Design review: an antibody Fv against a DUF6129 domain-containing protein

The starting design is an antibody Fv modelled against a DUF6129 domain-containing protein from Pseudomonadota, with its heavy chain mainly on the target's strands and loops and its light chain against helices.

Starting design: VH: QVQLVQSGAEVKKPGASVKVSCKASGYLSRRSVIHWVRQAPGQGLEWMGWIFVGNGVTNYAQKVQGRVTMTADTSTSTAYMDLRSLRSDDTAVYYCARERLGDTIDVWGQGTTVTVSS VL: DIVMTQTPLSLSVTPGQPASISCKSSQSVQLPDGKNYLYWYLQKPGQPPQLLIYEGSNRFSGVPDRFSGSGSGTDFTLKISRVEAEDVGIYYCMQTFKLPYTFGQGTKVEIK

Target sequence: MMTPEQLASVVEQVTQHGLADSNLTYLRAHFPELHFTWCMDDDVCGPQPAAQGKGFNVYLVDGSNHCLCFTPSLEAASGVVIAELGEDDD

Residues are numbered sequentially along each chain, not by an antibody scheme. Heavy Val33, Trp50, Phe52 and Leu101 surround target Lys54, which forms a salt bridge with heavy Glu99. Heavy Arg31 pairs with target Glu84 and Glu87. Light Leu31, Tyr37 and Phe97 rest against target His17, and light Asp33 hydrogen-bonds to target Ser22. All structures and effects described here come from comparing computed predictions, and none is measured.

1. Benchmarked against the starting design, the heavy Gly102→Asn + heavy Ile105→Met variant ranks higher for predicted binding. Neither CDR-H3 position holds a steady target contact before or after. Elsewhere, heavy Arg30 and Arg31 gain contacts with target Gly86, heavy Phe52 replaces heavy Asn55 against target Leu85, and light Asp33 loses its packing with target Ser22. The benefit may be indirect and cannot be assigned to either substitution alone. Both are carried forward.

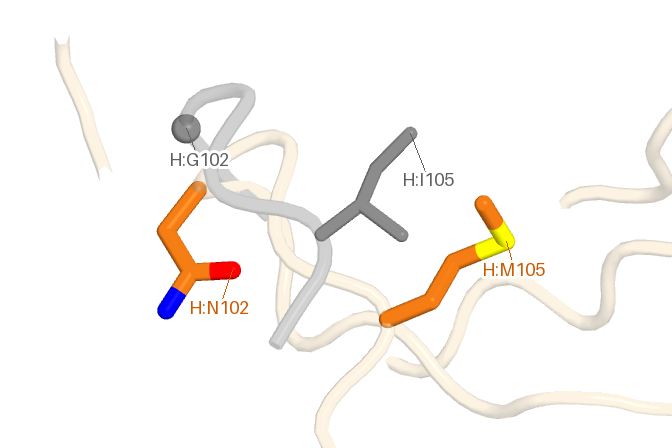
Heavy Gly102→Asn + heavy Ile105→Met, with old side chains gray and new ones orange; target residues, blue in close-ups, are too distant to appear here. Only one of the repeated predictions is pictured each time, with dashes for its possible hydrogen bonds; a bond that most other predictions lack is treated as absent in the text.

2. The heavy Arg31→Leu variant is set against the best design so far, and its predicted binding is inferior. Leucine still lies along target Leu85, Gly86 and Glu87, but gives up the salt bridges to target Glu84 and Glu87 and the hydrogen bond to the Leu85 backbone. This acidic stretch appears to favor a positive, hydrogen-donating side chain, and arginine stays.

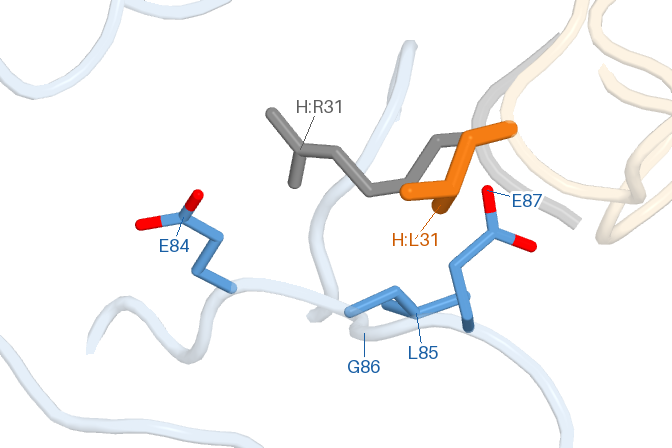
Heavy Arg31→Leu beside target Glu84, Leu85, Gly86 and Glu87.

3. With heavy Trp50→Tyr in place, modelled binding is about the same as for the best design so far. Tryptophan touches target Thr15 and Lys54, whereas the smaller tyrosine reaches only Lys54. An aromatic face against the lysine may be what matters most here. Tryptophan is retained.

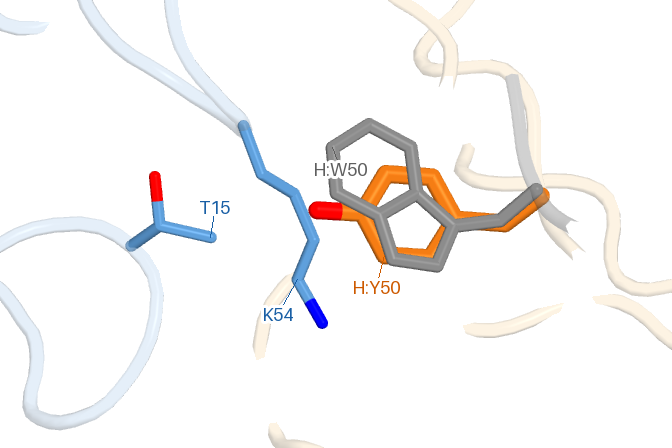
Heavy Trp50→Tyr with target Thr15 and Lys54.

4. Light Phe97→Tyr is expected to leave binding as is. Either ring sits against target His17, and the added hydroxyl finds no steady partner on the target, which may explain the tie. Phenylalanine stays at this CDR-L3 position.

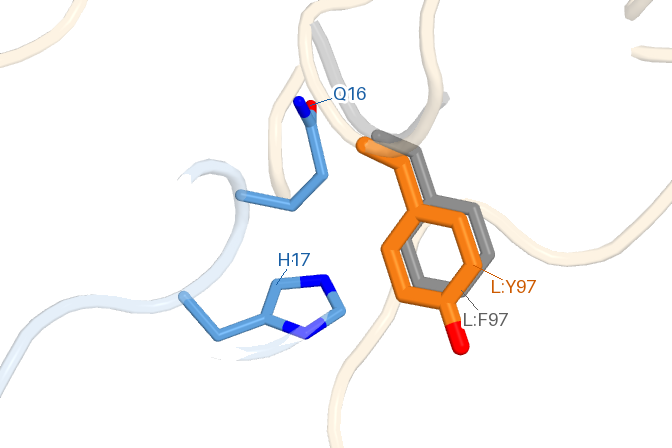
Light Phe97→Tyr near target Gln16 and His17.

5. Compared with the best design so far, the light Leu31→Lys + light Phe97→Leu variant ranks equally for predicted binding. Both positions let go of target His17. The lysine instead lies against target Gln16 and hydrogen-bonds to its backbone, while the backbone of heavy Asn55 gains a hydrogen bond to target Gln52. Gains and losses may cancel, and neither substitution is kept.

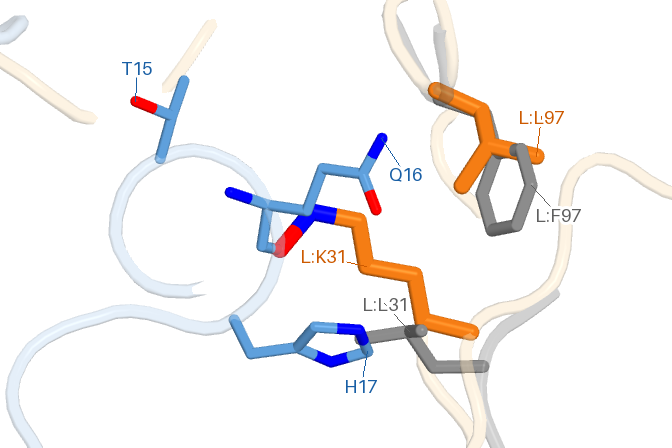
Light Leu31→Lys + light Phe97→Leu with target Thr15, Gln16 and His17, the old binder overlaid on the new pose.

6. Set against the best design so far, the heavy Trp50→Ser variant is far inferior in computed binding. The antibody can no longer be placed reliably on the target, so there are no new contacts to read. Since tyrosine is tolerated here, the likely explanation is that small, polar serine cannot supply the broad surface a ring offers target Lys54. Tryptophan stays.

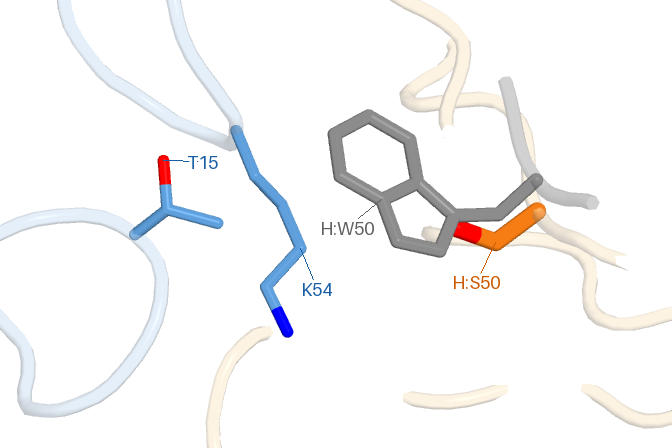
Heavy Trp50→Ser with target Thr15 and Lys54.

7. With heavy Glu99→Tyr in place, predicted binding is much weaker than for the best design so far. Glutamate forms a salt bridge with target Lys54, while the tyrosine variant yields no dependable bound arrangement. Losing the countercharge, crowding the lysine with a bulky ring, or both could be responsible. Glutamate is retained.

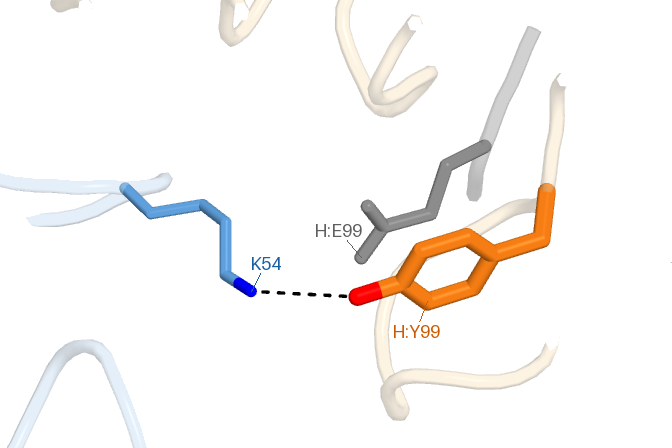
Heavy Glu99→Tyr beside target Lys54.

8. Light Gln30→Glu is expected to make little difference to binding. Neither side chain makes lasting contact with the target, so the added negative charge in CDR-L1 presumably has little to attract or repel. The substitution is not carried forward.

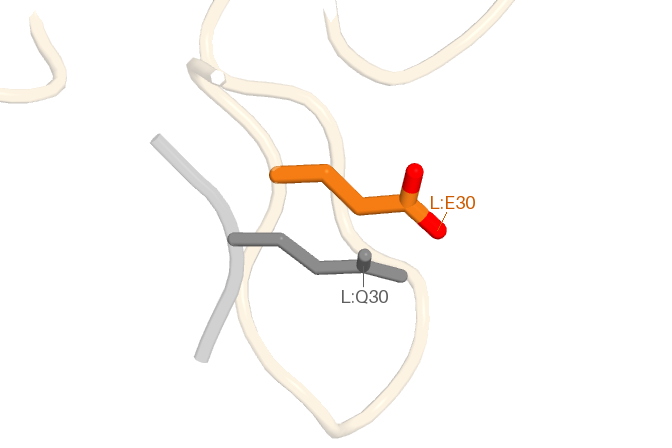
Light Gln30→Glu, with no target residue near enough to draw.

9. Benchmarked against the best design so far, the heavy Val57→His variant ranks about equally for modelled binding. Histidine keeps valine's contacts with the target strand at Gln52 and Gly53 and adds a hydrogen bond to the Gln52 backbone. The heavy Asn55 backbone also bonds to that glutamine. These bonds may only repay the cost of displacing water, and valine stays.

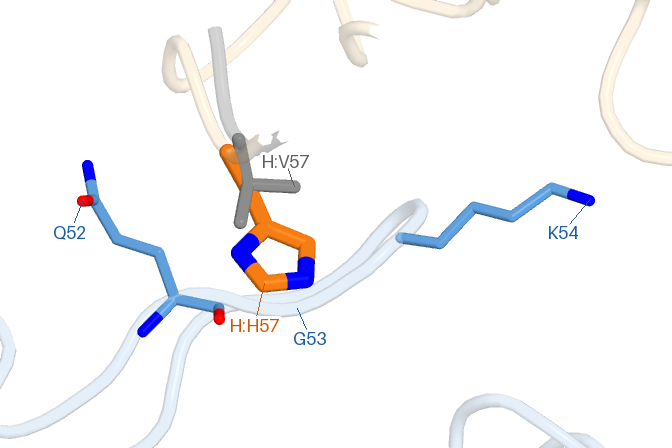
Heavy Val57→His alongside target Gln52, Gly53 and Lys54.

10. The light Leu31→Phe variant is set against the best design so far, and its predicted binding is superior. Leucine reaches only target His17, while phenylalanine also meets target Ser22, Asn23 and Tyr26. The larger, flat ring plausibly covers this helical surface more fully. Light Asp33 regains its packing with target Ser22 and heavy Tyr27 meets target Asp90, although heavy Asn55 loses a hydrogen bond to target Asn57. The substitution is carried forward.

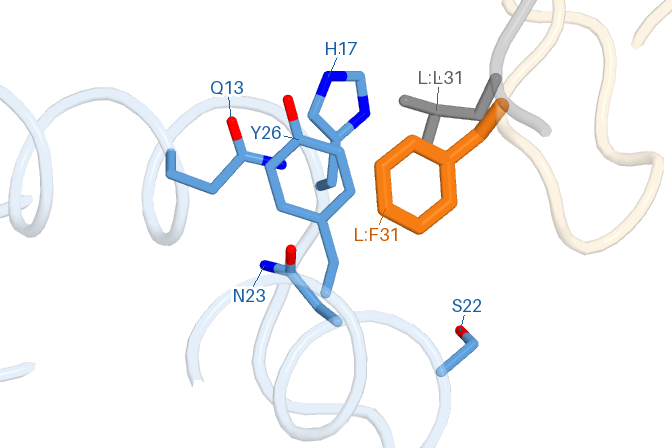
Light Leu31→Phe among target Gln13, His17, Ser22, Asn23 and Tyr26.

11. With heavy Gly54→Trp + light Tyr37→Thr in place, computed binding is far weaker than for the best design so far. Tryptophan settles against target Leu85, which glycine only grazes, but threonine loses tyrosine's hydrogen bond and packing with target His17. Heavy Arg30 also loses its salt bridge to target Asp42, and both it and heavy Arg31 lose contacts with target Gly86. Either substitution could cause the drop, and neither is kept.

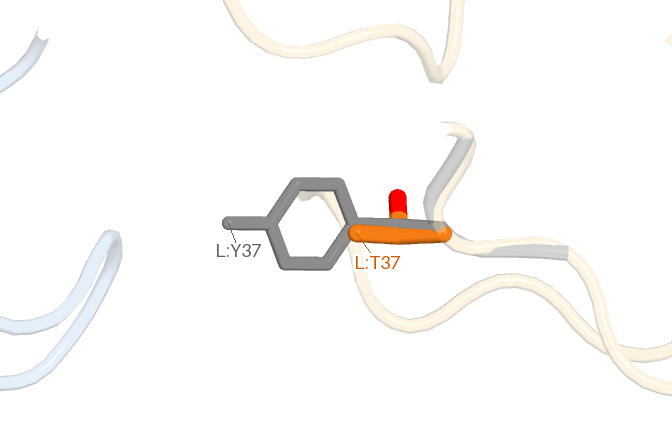
Light Tyr37→Thr, with the old binder overlaid on the new pose and no target residue near enough to draw.

12. Heavy Phe52→Leu is expected to weaken binding. Leucine maintains contact with target Lys54 and Gly55 but falls short of target Leu85, suggesting that the ring's reach helps bridge these two loops. Heavy Tyr27 also leaves target Asp90, and heavy Asn55 loses its bond to the backbone of target Phe56. Phenylalanine stays.

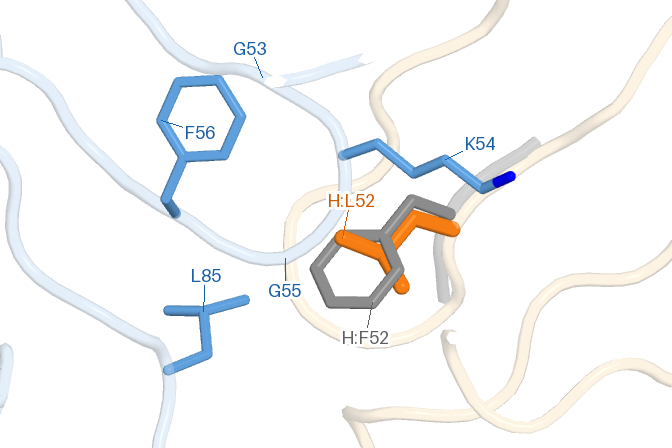
Heavy Phe52→Leu with target Gly53, Lys54, Gly55, Phe56 and Leu85.

13. Compared with the best design so far, the light Phe31→Thr + light Asp33→Leu variant ranks much lower for predicted binding. The ring's broad contact shrinks to a glancing one with target His17, and leucine merely brushes target Ser22, without aspartate's hydrogen bond. Light Tyr37 shifts from target His17 to the Gln16 backbone, and heavy Trp50 leaves target Thr15. The hold of CDR-L1 on the helices appears to loosen, though each substitution's share is unknown. Both are dropped.

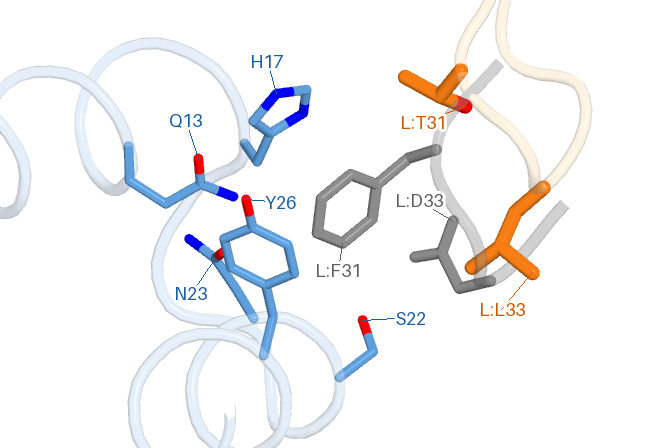
Light Phe31→Thr + light Asp33→Leu with target Gln13, His17, Ser22, Asn23 and Tyr26.

14. Set against the best design so far, the light Phe31→Leu + light Tyr37→Asp variant is far inferior in modelled binding. Leucine keeps only the contact with target His17, while aspartate loses that histidine and scarcely reaches target Gln16. Variant 10 already shows a cost for leucine here, and the larger drop suggests that replacing the tyrosine adds to it. Neither substitution is kept.

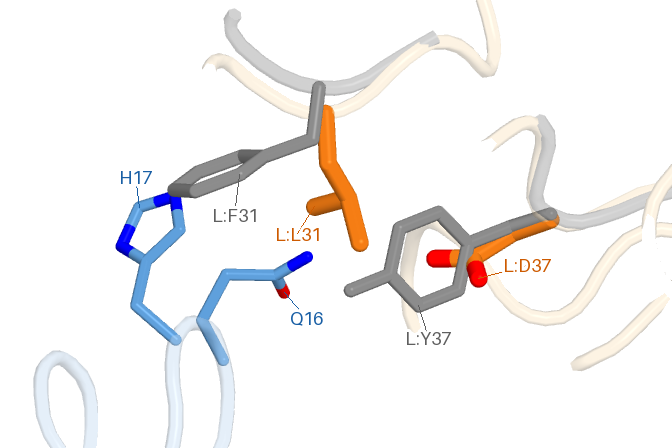
Light Phe31→Leu + light Tyr37→Asp near target Gln16 and His17, the old binder overlaid on the new pose.

15. With light Phe31→His in place, predicted binding is much weaker than for the best design so far. Histidine still touches target His17 and Ser22 but not Asn23 or Tyr26, and heavy Tyr27 loses target Asp90. A ring alone seems insufficient, with phenylalanine's size and nonpolar character probably both contributing. Phenylalanine is retained.

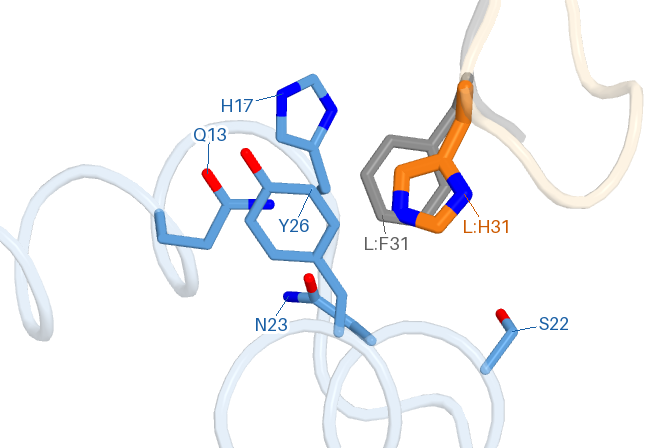
Light Phe31→His among target Gln13, His17, Ser22, Asn23 and Tyr26.

16. Light Phe31→Gln is expected to weaken binding. Glutamine touches and hydrogen-bonds to target His17 but leaves target Ser22, Asn23 and Tyr26, while heavy Asn55 regains its bond to target Asn57. The new bonds may soften the loss, though the contacts do not fully explain why glutamine fares better than histidine. Phenylalanine again stays.

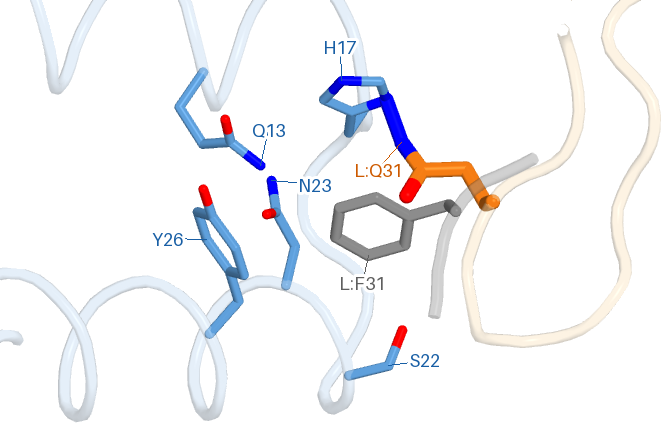
Light Phe31→Gln among target Gln13, His17, Ser22, Asn23 and Tyr26.

17. Benchmarked against the best design so far, the light Asp33→Asn variant ranks lower for computed binding. Both side chains touch target Ser22 and hydrogen-bond to it, so the contacts do not account for the difference. A charged carboxylate may accept a stronger hydrogen bond than a neutral amide. Aspartate is retained.

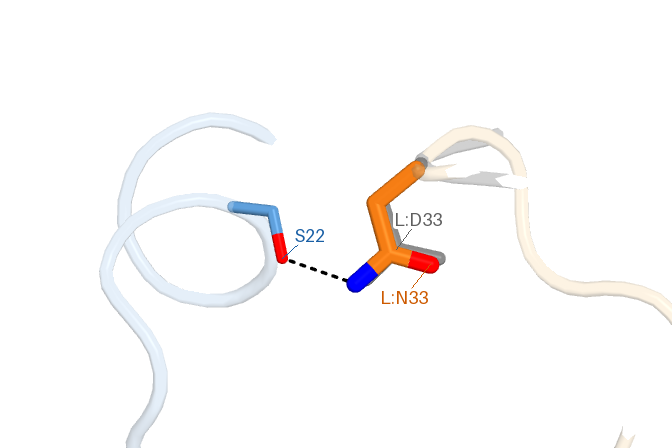
Light Asp33→Asn beside target Ser22.

18. The heavy Asp103→Asn variant is set against the best design so far, and its predicted binding is essentially indistinguishable. A salt bridge to target Lys54 becomes a hydrogen bond, perhaps tolerated because heavy Glu99 still supplies a countercharge. Contacts lost elsewhere, including the salt bridge from heavy Arg30 to target Asp42, bring no evident net penalty. Aspartate stays.

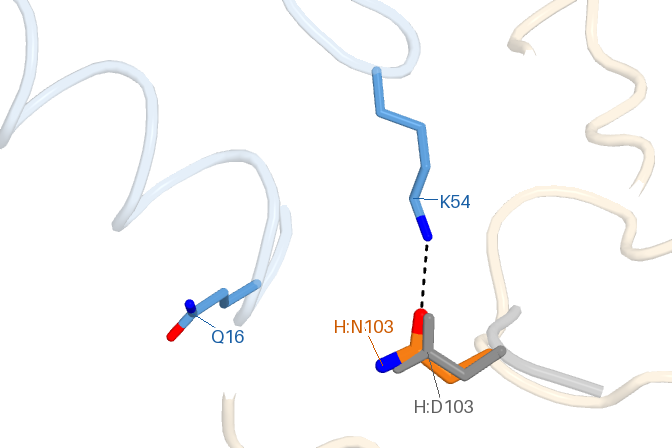
Heavy Asp103→Asn with target Gln16 and Lys54.

The best design overall is variant 10, carrying heavy Gly102→Asn + heavy Ile105→Met + light Leu31→Phe. Its predicted binding is far better than the starting design's, and its interface is modelled with moderate confidence.

Final design: VH: QVQLVQSGAEVKKPGASVKVSCKASGYLSRRSVIHWVRQAPGQGLEWMGWIFVGNGVTNYAQKVQGRVTMTADTSTSTAYMDLRSLRSDDTAVYYCARERLNDTMDVWGQGTTVTVSS VL: DIVMTQTPLSLSVTPGQPASISCKSSQSVQFPDGKNYLYWYLQKPGQPPQLLIYEGSNRFSGVPDRFSGSGSGTDFTLKISRVEAEDVGIYYCMQTFKLPYTFGQGTKVEIK

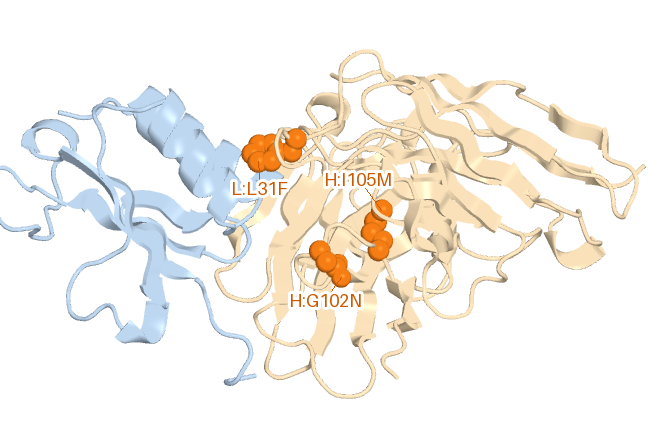
The whole final complex, with the target pale blue, the binder pale orange and side chains that differ from the start as orange spheres.

On the heavy chain, the predictions favor enclosing target Lys54 with an acid and aromatic rings: glutamate at position 99, tryptophan or tyrosine at 50, and phenylalanine at 52. Heavy position 103 accepts aspartate or asparagine. They also favor heavy Arg31 against target Glu84 and Glu87, and heavy Asn102 with Met105 as a pair, although neither steadily touches the target.

On the light chain, they favor a large nonpolar ring, phenylalanine, at position 31 to span target His17, Ser22, Asn23 and Tyr26, with light Asp33 bonded to target Ser22. Light Tyr37 against target His17 probably matters too, though it is never changed alone.

The predictions argue against serine at heavy 50, tyrosine at heavy 99, leucine at heavy 31 or 52, smaller or polar replacements for light Phe31, and neutralizing light Asp33. The polar changes tried at heavy 57 and light 30 and 97 bring no predicted gain.